The target is zebrafish WD repeat domain-containing protein 83 (wdr83): MAFPQPRPQAPQLPQHLWRTVDCQQGAVRAVRFNADGNYLLTCGSDKSLKLWSVSRGTLLKTYSGHGYEVLDADGSYDNSQLCSCSSDKTVILWDVASGQVTRKLRGHAGKVNCVQFNEEATVMLSGSIDGTVRCWDTRSRRMEPIQILDESQDGISSLKVSEHELLTGSVDGRVRRYDLRMGQLQVDYIGSPITCVCFSRDGQCTLSSSLDSTVRLLDKSTGEMLGEYSGHVNKGYKLDCCLTDKDTHVLSCSEDGHVYYWDLVEGSLTLKLPVGKAVVQSLSFHPTEPRLLTSMEGRVQVWGAEPEDAAENES

The starting binder is a nanobody, numbered sequentially along its chain: QVQLVETGGGLVQPGGSLRLSCTASGFTFSTYAMNWVRQAPGKGLEWLSGISSGGSYTSYADSVKGRFTISRDNAKNTLYLQMNSLQPDDTAVYFCARDTSSGWYLEDAFDIWGQGTQVTVSS

Predicted starting complex, target first:
Amino acid sequence: MAFPQPRPQAPQLPQHLWRTVDCQQGAVRAVRFNADGNYLLTCGSDKSLKLWSVSRGTLLKTYSGHGYEVLDADGSYDNSQLCSCSSDKTVILWDVASGQVTRKLRGHAGKVNCVQFNEEATVMLSGSIDGTVRCWDTRSRRMEPIQILDESQDGISSLKVSEHELLTGSVDGRVRRYDLRMGQLQVDYIGSPITCVCFSRDGQCTLSSSLDSTVRLLDKSTGEMLGEYSGHVNKGYKLDCCLTDKDTHVLSCSEDGHVYYWDLVEGSLTLKLPVGKAVVQSLSFHPTEPRLLTSMEGRVQVWGAEPEDAAENES
Amino acid sequence: QVQLVETGGGLVQPGGSLRLSCTASGFTFSTYAMNWVRQAPGKGLEWLSGISSGGSYTSYADSVKGRFTISRDNAKNTLYLQMNSLQPDDTAVYFCARDTSSGWYLEDAFDIWGQGTQVTVSS
């Protein structure tokens, strides 16, 4: 009879509260790491965008210029520019250091739900309840979009850009992937309003969340469903989902005040992280570290894989 | 001016059908989710149905599921409610309402309402 061998420990997941930030922005509609993970952006229902230091938890700058709620934001790879979108139907390009509005772009017929730079920050992409994705040249004085994508039959809820690909999610229940160099479009039918989309870190899969309280992992090239994750509550809110820094787990916000973690491969629930008693509306996973941001009402919380005093001893 | 006007109410016998219309003006109709709500005599407001801005997603209260159908025509700025198999407890004033969440079911927050149309179901 052979002795059992010890199992390797599972990867550590961000489940230890490090910091709570009261943003003083009303409800925080979106929270985002910047590209290097050292800064975070908060999108306020009070019409403000704020930039914070993750490590210090301190406010660095407030960006005022939107006429209604800020719904999403992104930072350029070099930390020189920000973009944001709002219920005021505009996209704003900001200079980070001065806090000045570089461009205020109009054209969407309804609120703008999502915005992101391409990797080079030469283009901003925005998605609106008007059912269009609009591409804006960051370098041009022109106020018109350089491209309008209008394939969606209902509002755009989420978009992500990776290299030459654009991934979009729509209320029409479809996930669309545009190959911007080849001019190709793939459509995956989910059948329920999409709330968030993202790529896997290895670029081989897409992840989507929808109002049927289900997160789905698809093979990017074939559209085959590889995984299905449920047990959380997503029935009426635009909630975020993501993959961990090493593609080991799937995460989702939930209307029950938790963040849910599932093992990517087995599909089993690994962790049900209690954040609070209200809707967890937004999350962001650090690009390279096991660190998570959550927003619930007007608070942002930073979560780490180990207790904060242990992390401080290692700096 | 922002306005919603309901039409199509009236008197109908039990088991009958009616189609309500709601015409929108003064705003970009196609970028808002829309709802139907009713109020029976002496009762509170009851949400009945909602439809996304593009019309691709609909939802219904249990009390009307299978009998009522919500739809919209964005080219005509018009919202519809087809009501079948009507019963006396469907007697109410029916309102259309604009959803502030613009296609998201984030709380029941309706910022613009019509004046309502009376539906009476009796023999």

All structures and binding changes here come from a model's prediction of each variant's interface, not from measurement.

The first mutant, W104Y in the binder's CDR3, leaves predicted affinity about where it was. Trp104 rests against the target's Ser157, Val171 and Lys238, and the smaller tyrosine keeps Ser157 and Lys238 but lets go of Val171. Another aromatic ring seems adequate but offers no advantage, so the starting design remains the current lead.

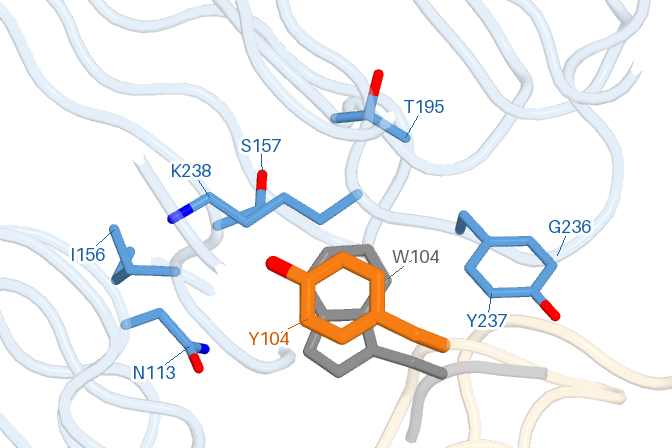
W104Y near target Ser157, Tyr237 and Lys238, with the old side chain gray, the new one orange and target residues blue. These views use one predicted model apiece and draw its polar contacts as dashes; some don't hold up in repeat predictions, and the text doesn't count them.

T100P/G103W, also in CDR3, is predicted to improve binding. Gly103 only grazed target Ile129, whereas Trp103 lies across Val171, Pro193 and Leu211, a nonpolar patch well suited to an indole. Thr100 had no lasting contact, but the Pro100 backbone hydrogen-bonds to target Lys111. New burial and a stiffer loop could both contribute, and the pair goes forward together as the current lead.

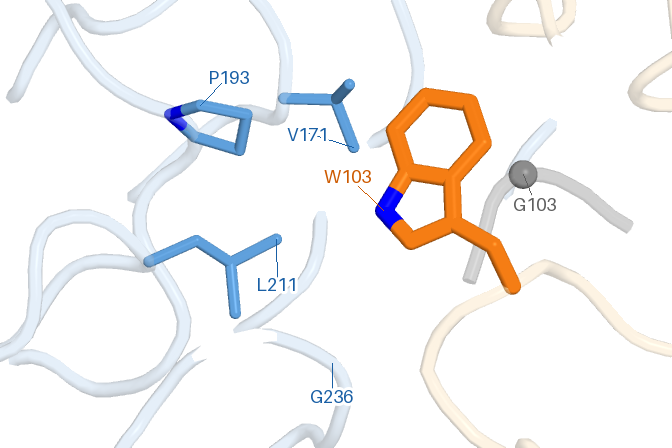
G103W beside target Val171, Pro193 and Leu211, with the old binder overlaid on the new pose.

The calculation is indifferent to S56T/S101D/S102E/Y105M/L106F. In CDR2, Thr56 preserves serine's hydrogen bonds to target Asp154 and also reaches Gln153. In CDR3, Asp101 forms a salt bridge with target Lys111, but Asp101 and Glu102 sit near the target's like-charged Glu69 and Asp154, respectively. Met105 loses tyrosine's contacts with target Arg29, Leu71 and Gln281, and Phe106 only skims the surface. Gains and losses may cancel, and nothing is kept.

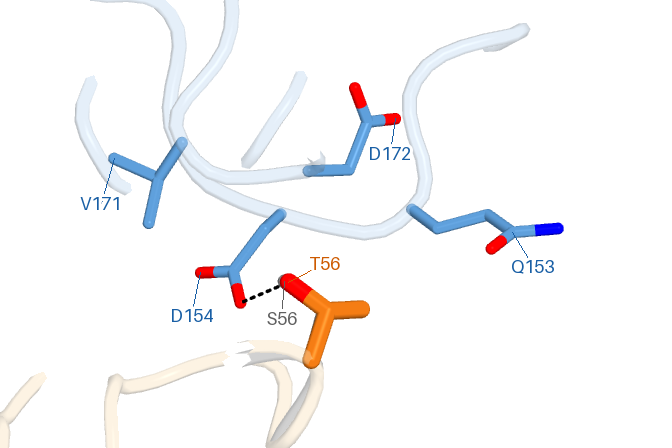
S56T among target Gln153, Asp154, Val171 and Asp172.

With S101K/Y105N, predicted affinity falls sharply. The backbone hydrogen bond from Ser101 to target Lys111 disappears, and the new lysine brings a positive charge toward that same residue. Asn105 retains only target Arg29 of tyrosine's partners, while binder Glu107 loses its salt bridge to that arginine. Repulsion and lost packing are both plausible causes, but this mutant cannot separate them.

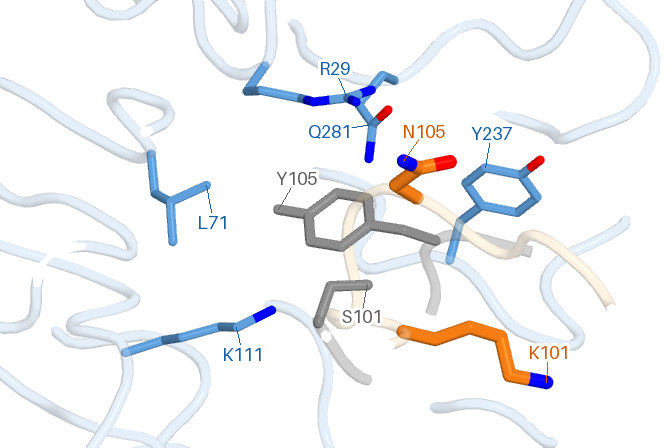
S101K and Y105N with target Arg29, Leu71, Lys111 and Gln281.

S102E/W104E/Y105L is predicted to destabilize the complex. In the current lead, Trp104 touches target Asn113, Ser157, Val171, Tyr237 and Lys238, whereas glutamate holds on through backbone hydrogen bonds alone. Glu102 meets target Ile129 but approaches the acidic Asp154, and Leu105 settles against target Arg29 and Tyr237. Trading a broad ring for a carboxylate looks the likeliest cost, although the swaps are not isolated here.

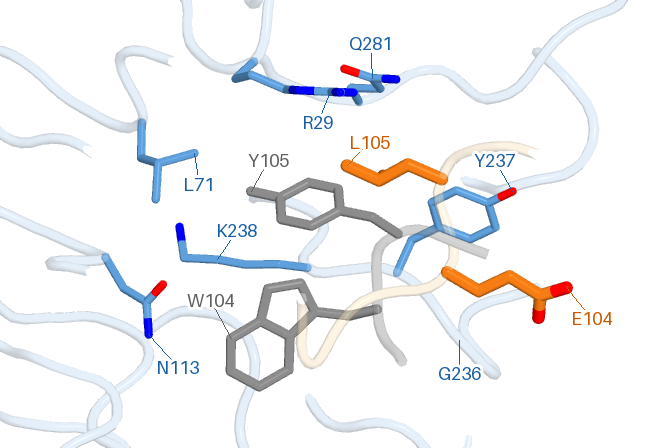
W104E and Y105L with target Arg29, Asn113, Tyr237 and Lys238.

S56T/E107K makes no appreciable difference to predicted binding and is set aside. Thr56 again adds target Gln153. In CDR3, Lys107 gives up glutamate's salt bridge with target Arg29 and finds no steady partner. Since even a charge reversal is tolerated, that bridge probably contributes little.

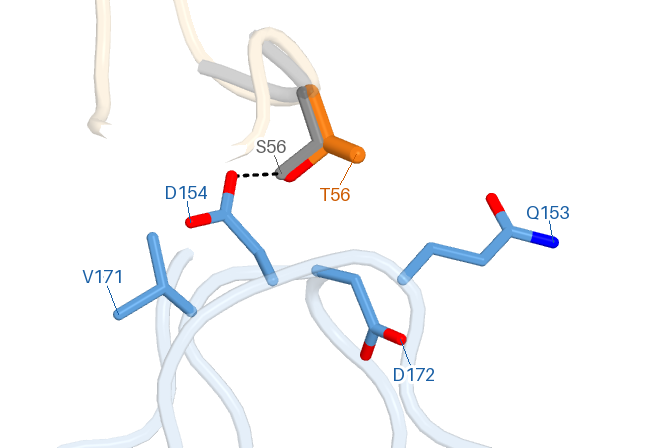
S56T next to target Gln153, Asp154 and Asp172.

S102E/Y105L/D108G is neither favored nor disfavored by the calculation, so the current lead stands. The pose shifts, with Glu102 forming a salt bridge to target Lys111 and Leu105 moving onto target Gly236 and Tyr237. CDR3 position 108 has no stable contact either way. The tolerance of S102E and Y105L here strengthens the suspicion that W104E caused the earlier loss.

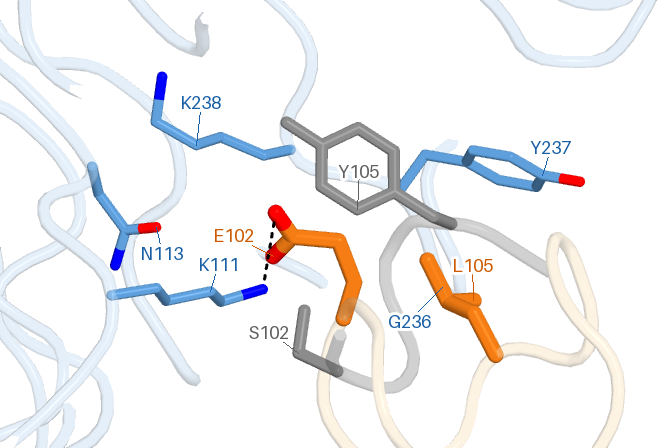
Y105L and S102E near target Lys111, Gly236 and Tyr237, with the old binder overlaid on the new pose.

Predicted affinity rises slightly with S30R/S56T/S59Y/Y105M. In CDR1, where serine had no partner, the long Arg30 side chain donates a hydrogen bond to the backbone of target Asp130. Thr56 picks up target Gln153, while Tyr59 in CDR2 stays as unengaged as the serine it replaces. Met105 exchanges tyrosine's contacts for target Gly236. Arg30 is a tempting explanation, because S56T and Y105M have already appeared in a neutral mutant, but it is not tested alone. All four swaps enter the current lead.

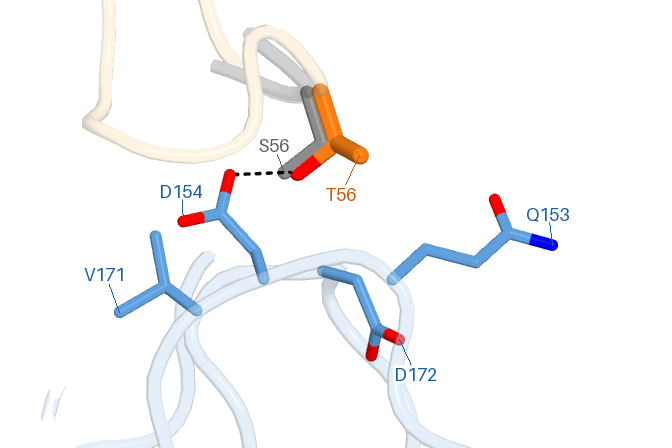
S56T alongside target Gln153, Asp154, Val171 and Asp172.

On this background, S102E alone leaves predicted binding essentially unchanged. Ser102 lies against target Lys111 and Ile129, and glutamate keeps Ile129 while hydrogen-bonding to Asn113. The new bond may only repay the cost of taking a charge out of water, and serine stays.

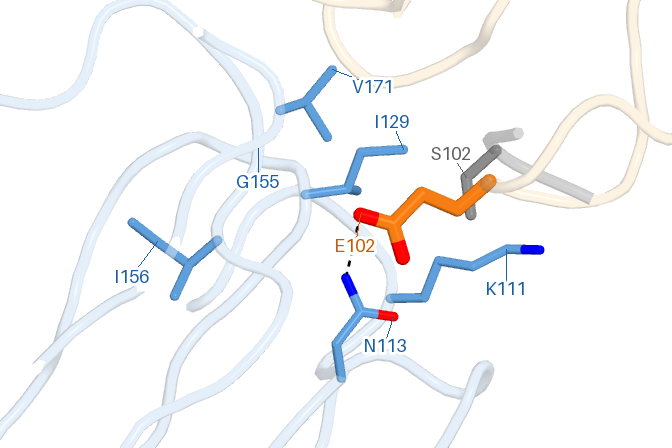
S102E with target Lys111, Asn113 and Ile129.

S102E/W104E is predicted to impair binding. Because S102E alone is neutral, the loss points to Glu104. The contacts do not explain it: Trp104 only brushes target Leu211 in the current lead, whereas Glu104 engages target Gly236 and Tyr237, and Glu102 pairs with target Lys111. Still, with tyrosine tolerated and both glutamate mutants disfavored, position 104 appears to prefer an aromatic ring to an acid.

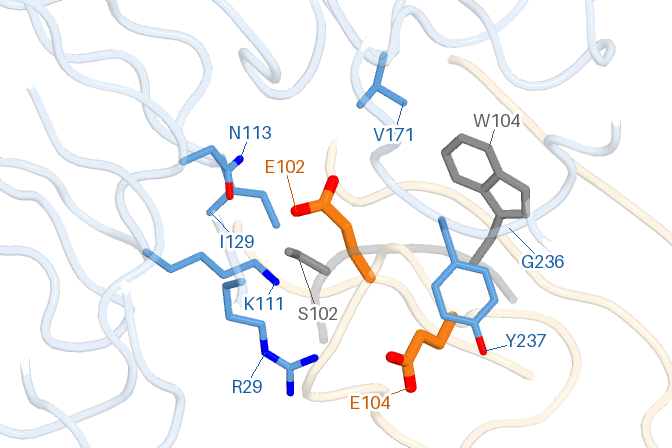
W104E and S102E near target Lys111, Ile129, Gly236 and Tyr237, with the old binder overlaid on the new pose.

T31W/P100W/E107F is strongly disfavored by the calculation. The model can no longer place the binder reliably, so there are no new contacts to interpret. In the current lead, Thr31 of CDR1 nestles against target Ala109, Gly110, Ile129 and Asp130, the Pro100 backbone bonds to target Lys111, and Glu107 is peripheral. Tryptophan may be too bulky at 31 or may disturb CDR3 at 100, but no single swap can be blamed.

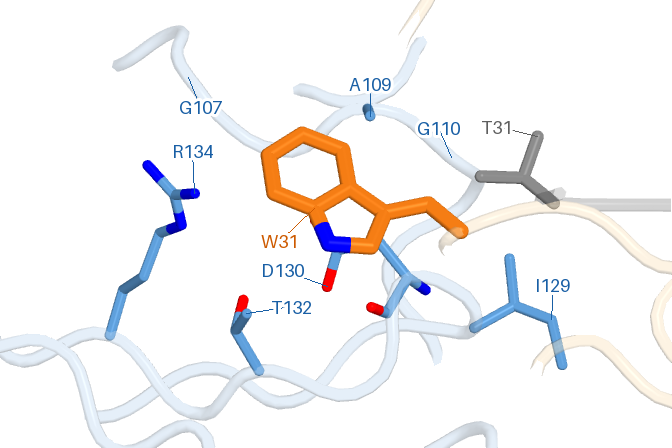
T31W with target Ala109, Gly110, Ile129 and Asp130.

A33W, in CDR1, is predicted to stabilize the complex. Alanine made no steady contact, while the indole reaches target Val171, which binder Trp103 also touches. Nearby, binder Ser53 gains contact with target Ile129, and binder Tyr57 with target Leu211. This gain belongs to one swap, probably because it fills space over the nonpolar patch, and Trp33 joins the current lead.

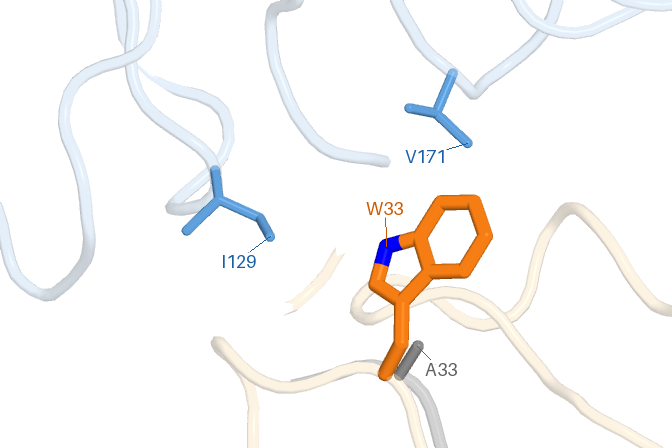
A33W beside target Ile129 and Val171.

Predicted affinity holds level with the CDR3 mutant D99L/S102E/L106Y. Position 99 has no persistent partner as either residue, and Tyr106 leans on target Tyr237 just as leucine did. Glu102 trades a backbone hydrogen bond to target Lys111 for contact with Glu69. Binder Trp104 takes over target Ser157 and Val171 from Trp103, which suggests that packing is merely redistributed. These swaps are not carried forward.

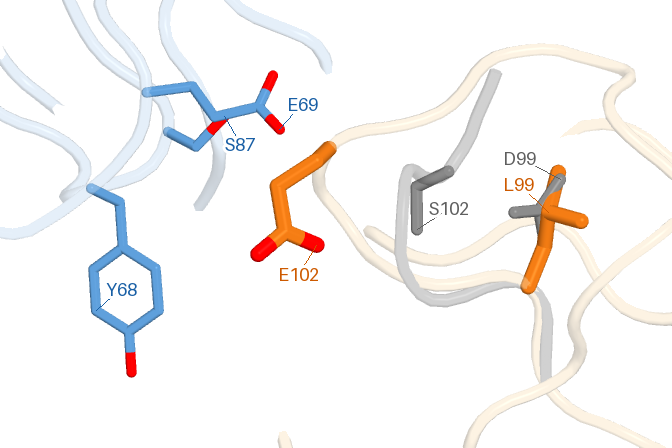
S102E and D99L with target Tyr68, Glu69 and Ser87, the old binder overlaid on the new pose.

S102E by itself, now in the presence of Trp33, is again neutral in the calculation. Glutamate gains a salt bridge to target Lys111, a hydrogen bond to Asn113 and contact with Ile129, but the backbone bonds from binder positions 101 and 102 to Lys111 are lost. An attractive ion pair apparently just replaces what was there, and the current lead is retained.

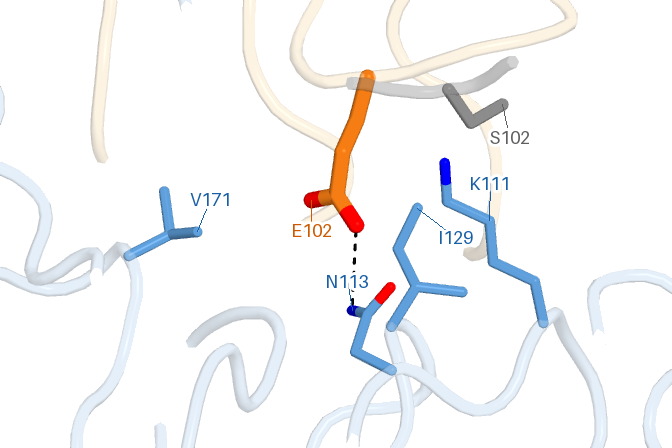
S102E among target Lys111, Asn113, Ile129 and Val171.

The best design overall carries S30R/A33W/S56T/S59Y/T100P/G103W/Y105M, has a confidently modelled interface, and is predicted to bind far better than the start: QVQLVETGGGLVQPGGSLRLSCTASGFTFRTYWMNWVRQAPGKGLEWLSGISSGGTYTYYADSVKGRFTISRDNAKNTLYLQMNSLQPDDTAVYFCARDPSSWWMLEDAFDIWGQGTQVTVSS

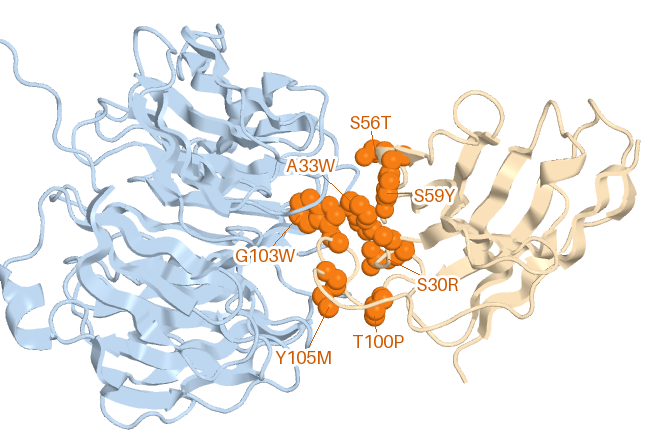
The whole final complex, with the target pale blue, the binder pale orange and the side chains that differ from the start as orange spheres.

For this target, the predictions favor large aromatic side chains over the nonpolar surface around its Val171, Pro193 and Leu211. Binder Trp33 is the cleanest case, supported by Trp103, introduced with Pro100, and by the original Tyr57. Beside this patch, the small CDR2 residues from Ser52 to Thr56 surround target Asp154 with hydrogen bonds, with either serine or threonine serving at 56. The backbone of binder Ser101 and Ser102 holds target Lys111, while an aromatic residue at 104 and a leucine or tyrosine at 106 cover the target's Tyr237 and Lys238. Binder positions 105 and 107 are more forgiving, and Arg30's hydrogen bond does not persist in the final model.

The predictions argue against glutamate at binder position 104. Less certainly, since the swaps came in groups, they also argue against lysine at 101 with asparagine at 105, and against bulky rings at 31, 100 and 107 together. New salt bridges to target Lys111 bring no predicted gain, so covering nonpolar surface while preserving the existing hydrogen bonds is the favored route.